Mutational analysis of a minibinder against a thioredoxin-annotated protein

The target is a Terrabacteria group protein annotated as "Thiol-disulfide isomerase and thioredoxins", or possibly one domain of it.

Target sequence: MTEIQILLAFMRQSKRKSIKRSSLERWFETNDYWIKERQLKLFQQLQRSKVLRIMENGEIIRVEAMQEYFMLFDYMQTQRKSQLAKDQLKRWIAEQSAWHAKKTERLIRQLHCTETMKVTEFGVVISHEKQKKGENGWQKVQQIRA

Starting minibinder sequence: SEAERLFRELKRLMYKLFALFDDDDDDDDDDDDEKEALIREIIRLMKRILSSGDASDSIRFQVRFMAVFFDEDYLAELQ

Backbone model:
Amino acid sequence: MTEIQILLAFMRQSKRKSIKRSSLERWFETNDYWIKERQLKLFQQLQRSKVLRIMENGEIIRVEAMQEYFMLFDYMQTQRKSQLAKDQLKRWIAEQSAWHAKKTERLIRQLHCTETMKVTEFGVVISHEKQKKGENGWQKVQQIRA
Amino acid sequence: SEAERLFRELKRLMYKLFALFDDDDDDDDDDDDEKEALIREIIRLMKRILSSGDASDSIRFQVRFMAVFFDEDYLAELQ
């Protein structure tokens, strides 16, 4: 099995849709398999992956775990809004009647780990700024390896 | 316009992709070829829209937002 297949198997077995960088680093420390060379291979594989995504804050997320984040973005674009107040966000979430609390928790986590669409003290804001290459989690991993 | 038609198709494909992942929530089922083909079509369509001369700034922003869901190498190619 490749390094990324081992990570994906771990996430499926632990029923995780995402893993924080700090949790991943602790996971590496619990097993002699994860020598620095294998960690590098993993992150090289993550760059090419279509099923796992490194978010702007360095968190690794399974692609299906981002559906709710995309739905909110699409809603805001359809409404031509770059901001939603907290009450508006709560109402929109309540209107997603098929959502269990787990889906709402996933959305809130995603909003805290990206800069393109994020929770602020005023609600949810979509940034129209250009993508920031320097805030890519891959760059942080490269620095840890070096 | 052509860009608007392509963008509506792109959104349809994105929701189709998410539906495929939802149906396969906990099982490691081998629809991987179907998912892979859909991802490739989505990336192809995104490139067509961005290289188009008639895509609005709003469409271009939304396509670049959608690119966040895919590999960093693809994002570099879109720049």

All structures and binding outcomes described here are computed rather than measured.

Trial 1 applies D24Y/V68Q/D71P to the starting binder. D24 has no stable target contact, V68 grazes target R53, and loop residue D71 rests on target Q47 and R48 while hydrogen-bonding to the S49 backbone. The variant is predicted to far outperform the start and becomes the running best. P71 sits against target R48, Q68 makes only glancing contacts and Y24 none, while binder D27 and D30 newly engage target R12 and K50, respectively. Proline may stiffen the loop, but its contribution is not isolated.

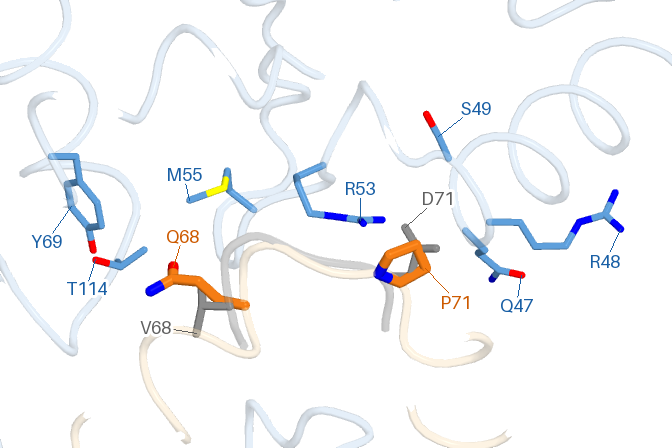
D71P and V68Q near target R48 and R53, with old side chains gray, new ones orange and target residues blue. Each close-up shows one of several predicted models, with close polar atoms joined by dashes; the text goes by what most predictions agree on, which may be fewer bonds.

Trial 2 introduces Y15K/P71Q/D73E. Y15 lies against target F70 and M71 and hydrogen-bonds to D74, while P71 and D73 touch target R48. Checked in silico, the set looks like a major downgrade and is discarded. No reliable complex emerges. Placing a charge beside hydrophobic target residues is one plausible cause, and losing the proline is another.

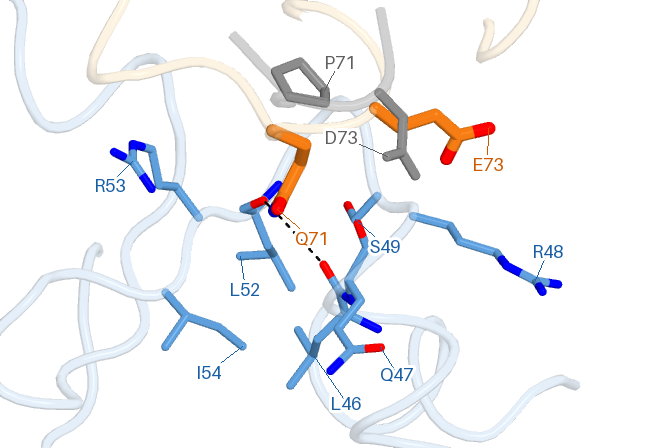
P71Q and D73E near target Q47, R48 and R53.

Trial 3 tests D27W/L50N/Q62Y. D27 forms a salt bridge with target R12, L50 has no regular target partner, and Q62 meets target F73 and Q77. Following these mutations, the target is expected to be bound about as well as by the running best, which stays. W27 contacts target V51, and Y62 adds target F70 and a hydrogen bond to D74. These gains may merely offset losses such as the salt bridge.

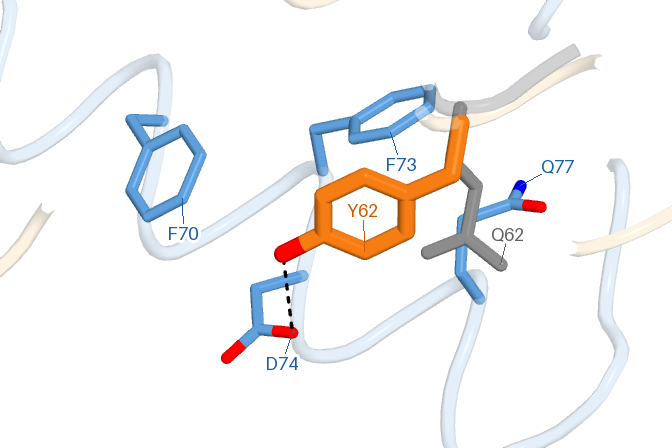
Q62Y with target F70, F73, D74 and Q77.

Trial 4 makes D22E/D27G. D22, in helix 1, has no lasting target contact, and loop residue D27 pairs with target R12. For this binder, the pair helps predicted binding and is carried forward. The longer E22 forms a salt bridge with target K17, although it also lies against the like-charged E64, and G27 only brushes target R12. Either the new ion pair or a more flexible loop could be responsible.

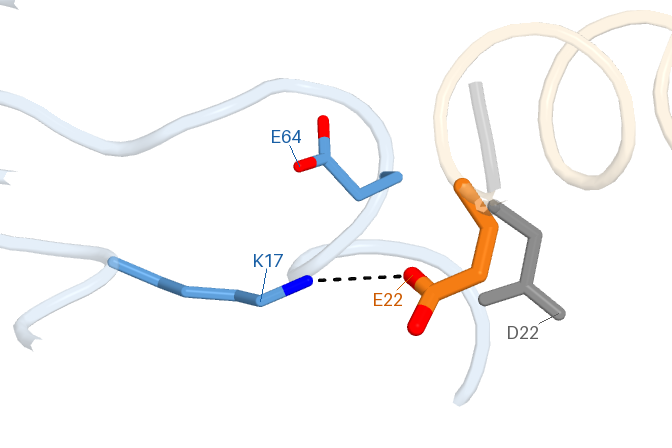
D22E with target K17 and E64.

Trial 5 examines R8A/P71D. R8 makes no persistent target contact, whereas P71 rests on target R48, S49 and K50. The variant is predicted to fall far short of the running best and is dropped. Of these partners, D71 keeps only R48. Since A8 also stays clear of the target, loss of the proline is the likelier cause.

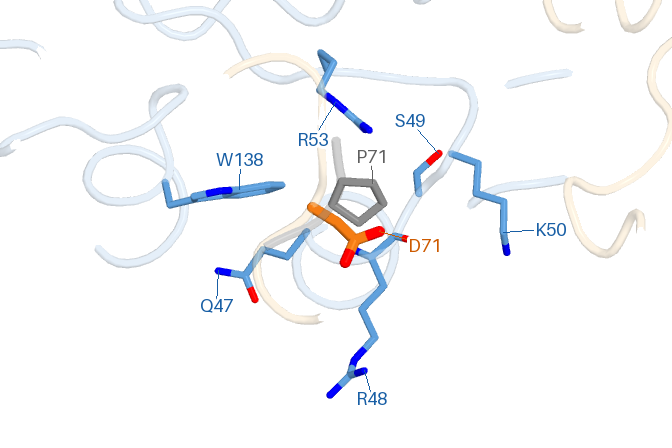
P71D beside target R48, S49 and K50.

Trial 6 introduces M14F/S58K. M14 lies on target F70, and S58 grazes target Q77. In silico this looks like a downgrade, and it is not kept. F14 still contacts target F70, while K58 hydrogen-bonds to the target Q77 backbone but approaches R80. Repulsion between the positive charges, or a poorer fit of the rigid ring, may outweigh the new bond.

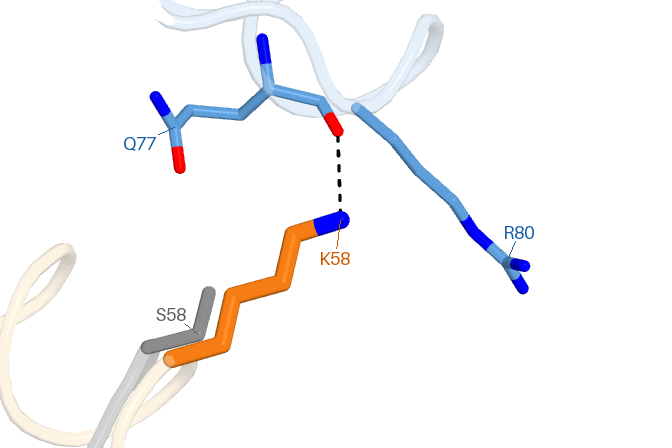
S58K with target Q77 and R80.

Trial 7 tests F21L/M66I. F21 spans target K50, V51, V63 and E64, and binder M66 touches target F70. The target should, by prediction, be bound about as well as before, so the running best stands. L21 retains target V63 and E64, and I66 retains target F70, suggesting that both sites accept other hydrophobic shapes.

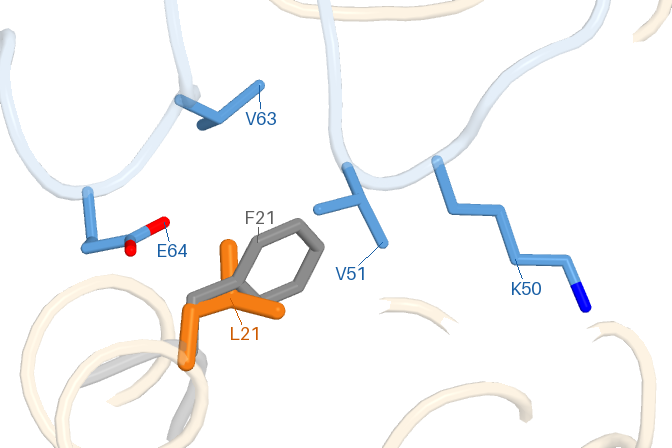
F21L with target K50, V51, V63 and E64.

Trial 8 makes D26E/E36D/E72M. D26 brushes target R12, E36 forms a salt bridge with target K50, and E72 hydrogen-bonds to target N136. The set is roughly neutral for computed binding and is not adopted. E26 has no stable target partner, D36 preserves the salt bridge, and M72 trades the hydrogen bond for contact with target Q47, apparently an even exchange.

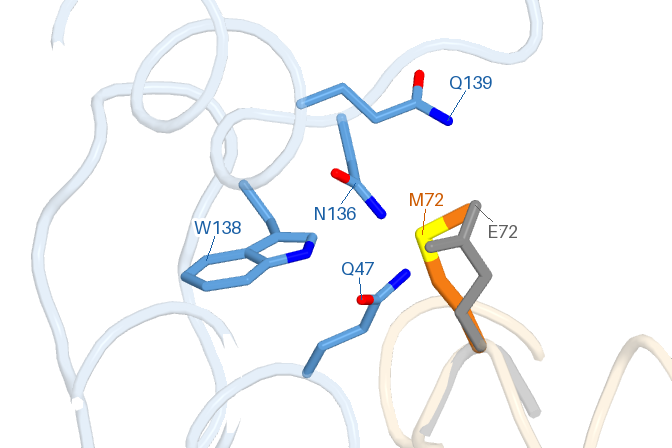
E72M near target Q47 and N136.

Trial 9 examines Q68F/P71T. Q68 lightly touches target R53, M66, Y69 and T114, and P71 covers target R48 to K50. In predicted binding, the variant underperforms the running best by a wide margin and is discarded. F68 meets target M55, and T71 hydrogen-bonds to the target Q47 backbone. That bond may be a poor substitute for proline's shape and rigidity, though the bulky F68 could also contribute.

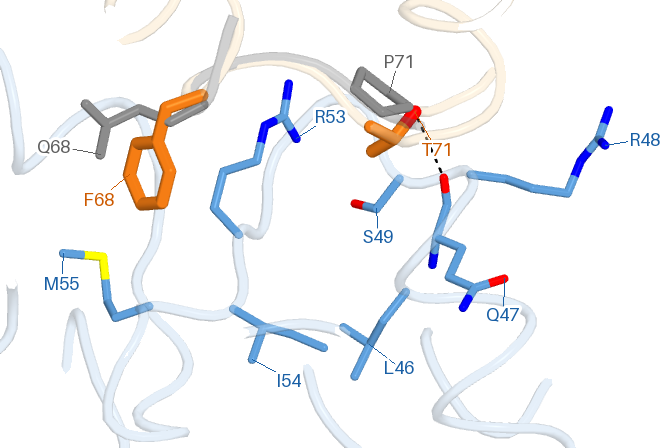
P71T and Q68F near target Q47, R48 and M55.

Trial 10 introduces D26Y/Q62T/F70E. D26 grazes target R12, Q62 contacts target F73 and Q77, and the backbone of binder F70 hydrogen-bonds to target R53. Computationally this looks like a large step down, and the running best is unchanged. Y26 and E70 preserve their predecessors' contacts, but T62 loses target Q77 and P71 loses target K50. Threonine's low helix propensity or the new charge beside P71 may disturb the fit.

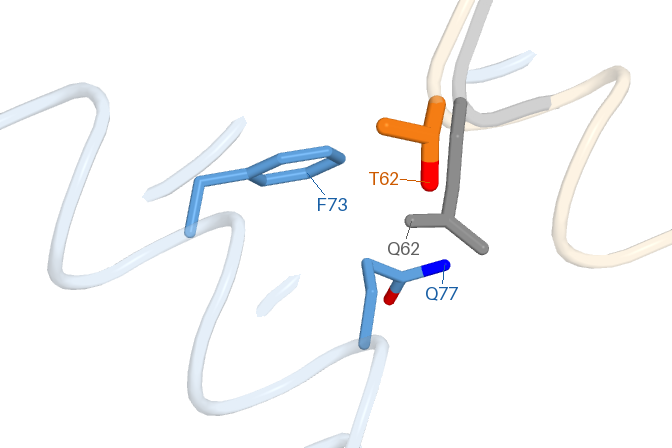
Q62T with target F73 and Q77.

Trial 11 tests E22D/E72D. E22 pairs with target K17 beside E64, and E72 hydrogen-bonds to target N136. With both shortened, the target is expected to be held about as well as by the running best, which is retained. D22 loses its contacts, while D72 forms a backbone-to-backbone hydrogen bond with target Q47. Either new backbone bonding compensates, or the K17 salt bridge contributes little to the gain in trial 4.

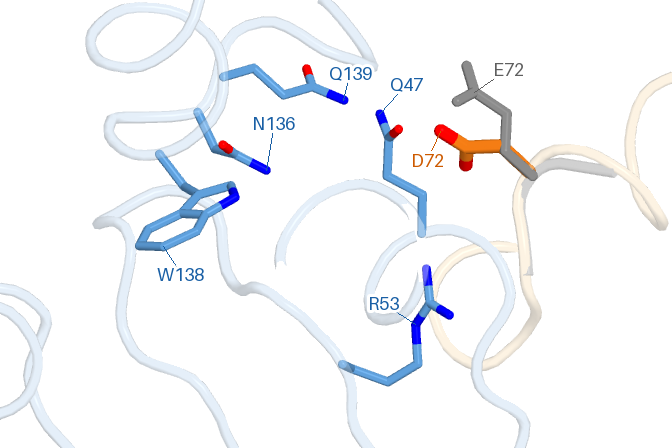
E72D near target Q47, R53 and N136.

Trial 12 makes D28T/Q62F/R64K. D28 skims target L8 and R62, Q62 meets target F73 and Q77, and R64 lacks a regular target partner. The mutations leave modelled binding essentially unchanged and are not kept. F62 adds target F70 and D74, while T28 and K64 touch little or nothing. As in trial 3, a ring at position 62 broadens contact without evident benefit.

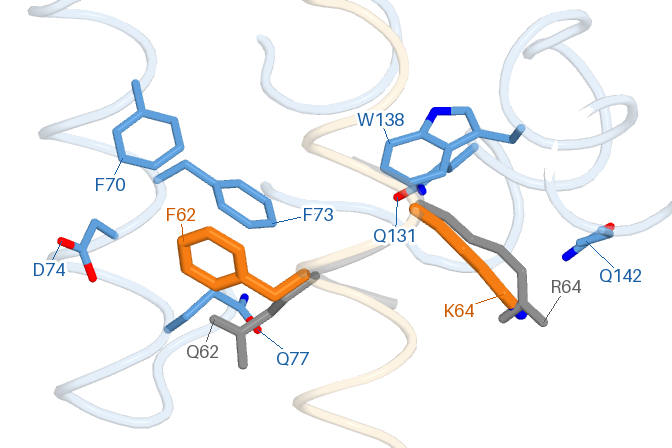
Q62F and R64K with target F70, F73, Q131 and W138.

Trial 13 examines K11E/F21L/Y74F. K11 forms a salt bridge with target D74, F21 covers target K50, V51, V63 and E64, and Y74 grazes target K50. The variant is predicted to trail the running best badly and is dropped. Its placement on the target is uncertain. Because F21L is tolerated in trial 7 and Y74 is peripheral, charge reversal opposite target D74 is the leading explanation.

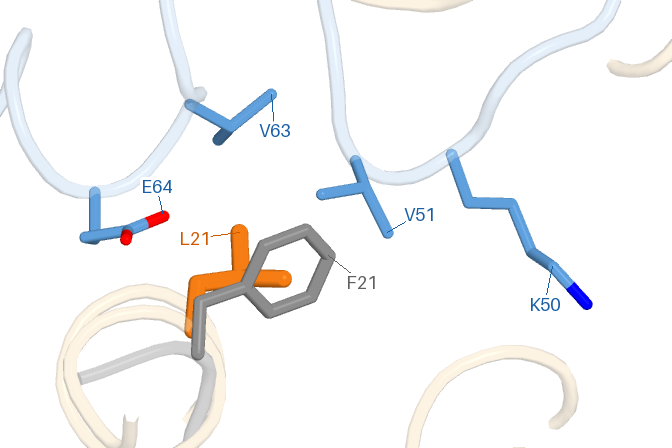
F21L superimposed on the earlier pose, with target K50, V51, V63 and E64.

Trial 14 introduces M14K/S58N/P71L. M14 contacts target F70, S58 brushes target Q77, and P71 lies along target R48 to K50. Checked computationally, the set looks like a severe downgrade and is discarded. No dependable binding mode is found. Lysine would be costly to bury against target F70, and removing the proline may again matter.

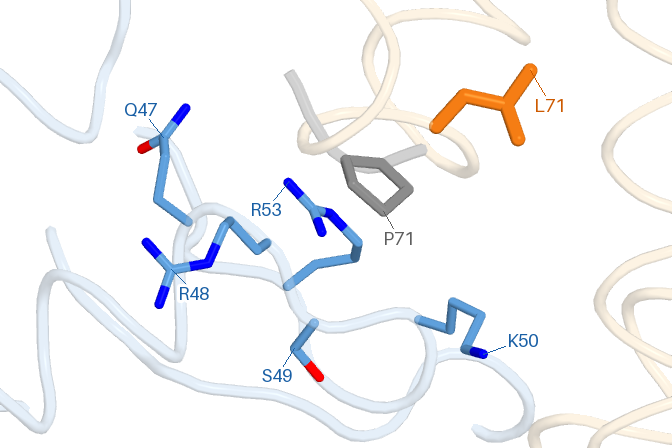
P71L superimposed on the earlier pose, with target R48, S49 and K50.

Trial 15 tests F21H/F61H/Q79D. F21 occupies the patch around target V51 and V63, F61 sits against target F73, I126 and H128, and terminal Q79 has no lasting target contact. After these changes, the target is predicted to be bound far more weakly, so the running best stands. The new contacts cannot be assigned reliably, but histidine may be too polar for one or both phenylalanine sites.

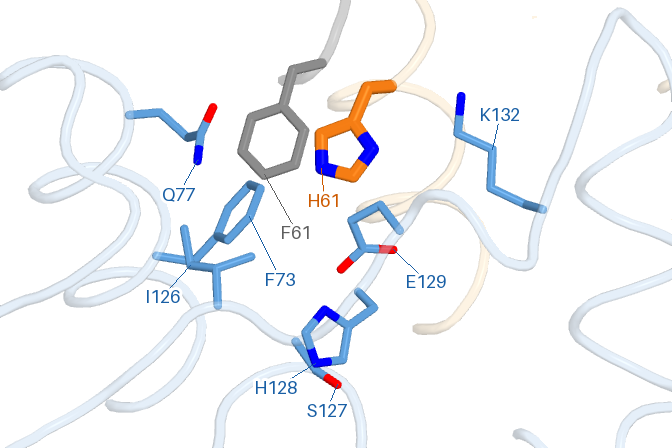
F61H near target F73, I126 and H128.

Trial 16 makes Y15V/F18N/D30L. Y15 engages target F70, M71 and D74, F18 lies across target V63, M66, Q67 and F70, and the D30 backbone hydrogen-bonds to target K50. The set greatly hinders predicted binding and is dropped. The model yields no trustworthy complex. Stripping two aromatic rings from helix 1 probably removes much of its hydrophobic grip.

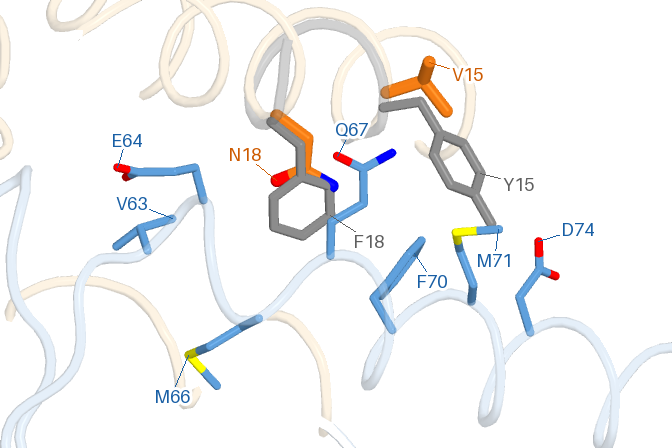
F18N and Y15V superimposed on the earlier pose, with target V63, F70 and D74.

Trial 17 examines D26L/E36A/I39M. D26 skims target R12, while E36 and I39 hold target K50 by a salt bridge and by packing, respectively. The variant roughly matches the running best in predicted binding and is not adopted. L26 has no stable target contact, M39 keeps target K50, and A36 only grazes it, so this salt bridge appears dispensable.

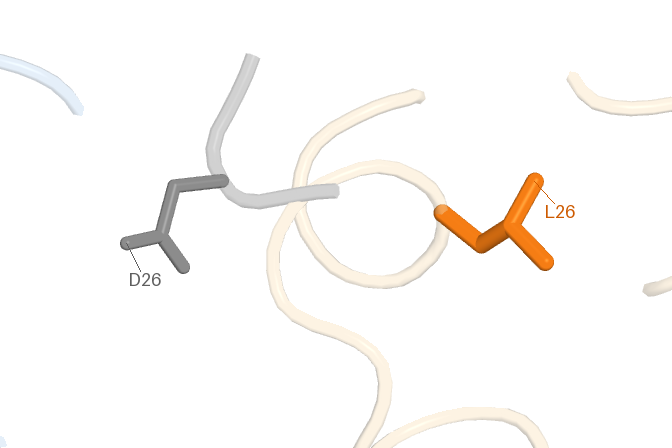
D26L, with the old binder superimposed on the new pose.

Trial 18 introduces F21L/D29P/K35I. F21 contacts target K50, V51, V63 and E64, while D29 and K35 just reach target V51. In silico the set looks like an upgrade, and it becomes the running best. L21 keeps all its predecessor's partners except K50, P29 settles on target L8 and V51, and I35 lies against target K50. Given the neutral result with F21L in trial 7, nonpolar packing from P29, I35 or both is the likelier source of the gain.

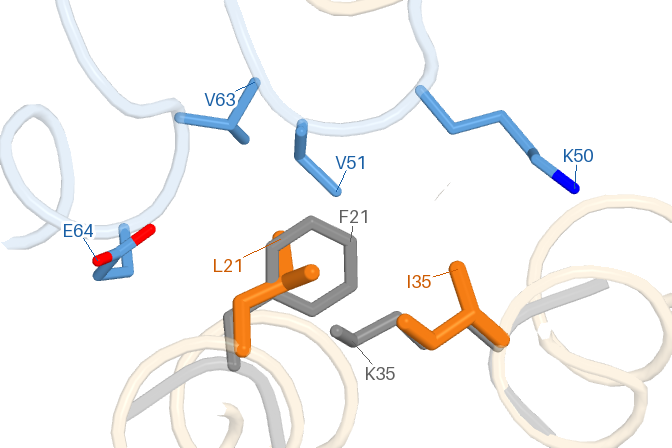
F21L and K35I with target K50, V51, V63 and E64.

The best design overall carries F21L/D22E/D24Y/D27G/D29P/K35I/V68Q/D71P, from trials 1, 4 and 18. It is predicted to bind far better than the start, with a confidently modelled interface.

Final sequence: SEAERLFRELKRLMYKLFALLEDYDDGDPDDDDEIEALIREIIRLMKRILSSGDASDSIRFQVRFMAQFFPEDYLAELQ

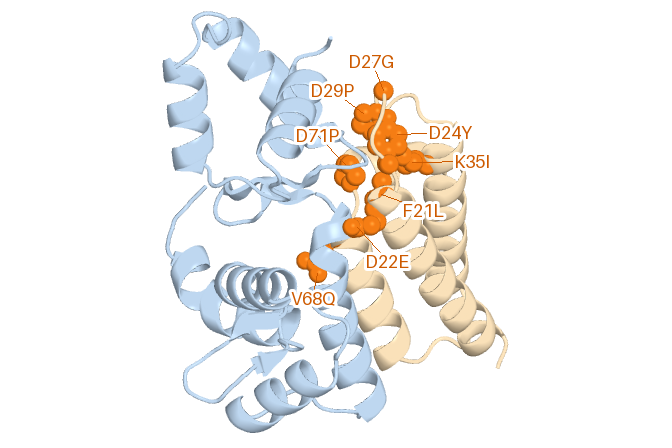
The final complex, with the target pale blue, the binder pale orange and side chains that differ from the start as orange spheres.

The predictions favor a hydrophobic face against the target helix bearing F70 and F73. Binder M14, Y15 and F18 supply it from helix 1, and F61, F65, M66 and F69 from helix 3, although F65 and F69 are untested. Target D74 appears to want a positive partner at binder position 11, and it also hydrogen-bonds to Y15. Around target R48 to V51, the predictions favor proline at binder position 71, leucine or phenylalanine at 21, and probably nonpolar residues at 29 and 35.

They disfavor sets that replace P71, reverse the charge at 11, put charged or polar side chains at 14, 18, 21 or 61, or remove the ring at 15, though each of these changes is tested only alongside others. Extra aromatic contact at binder position 62 and the peripheral salt bridges to target K17 and K50 bring no clear predicted advantage.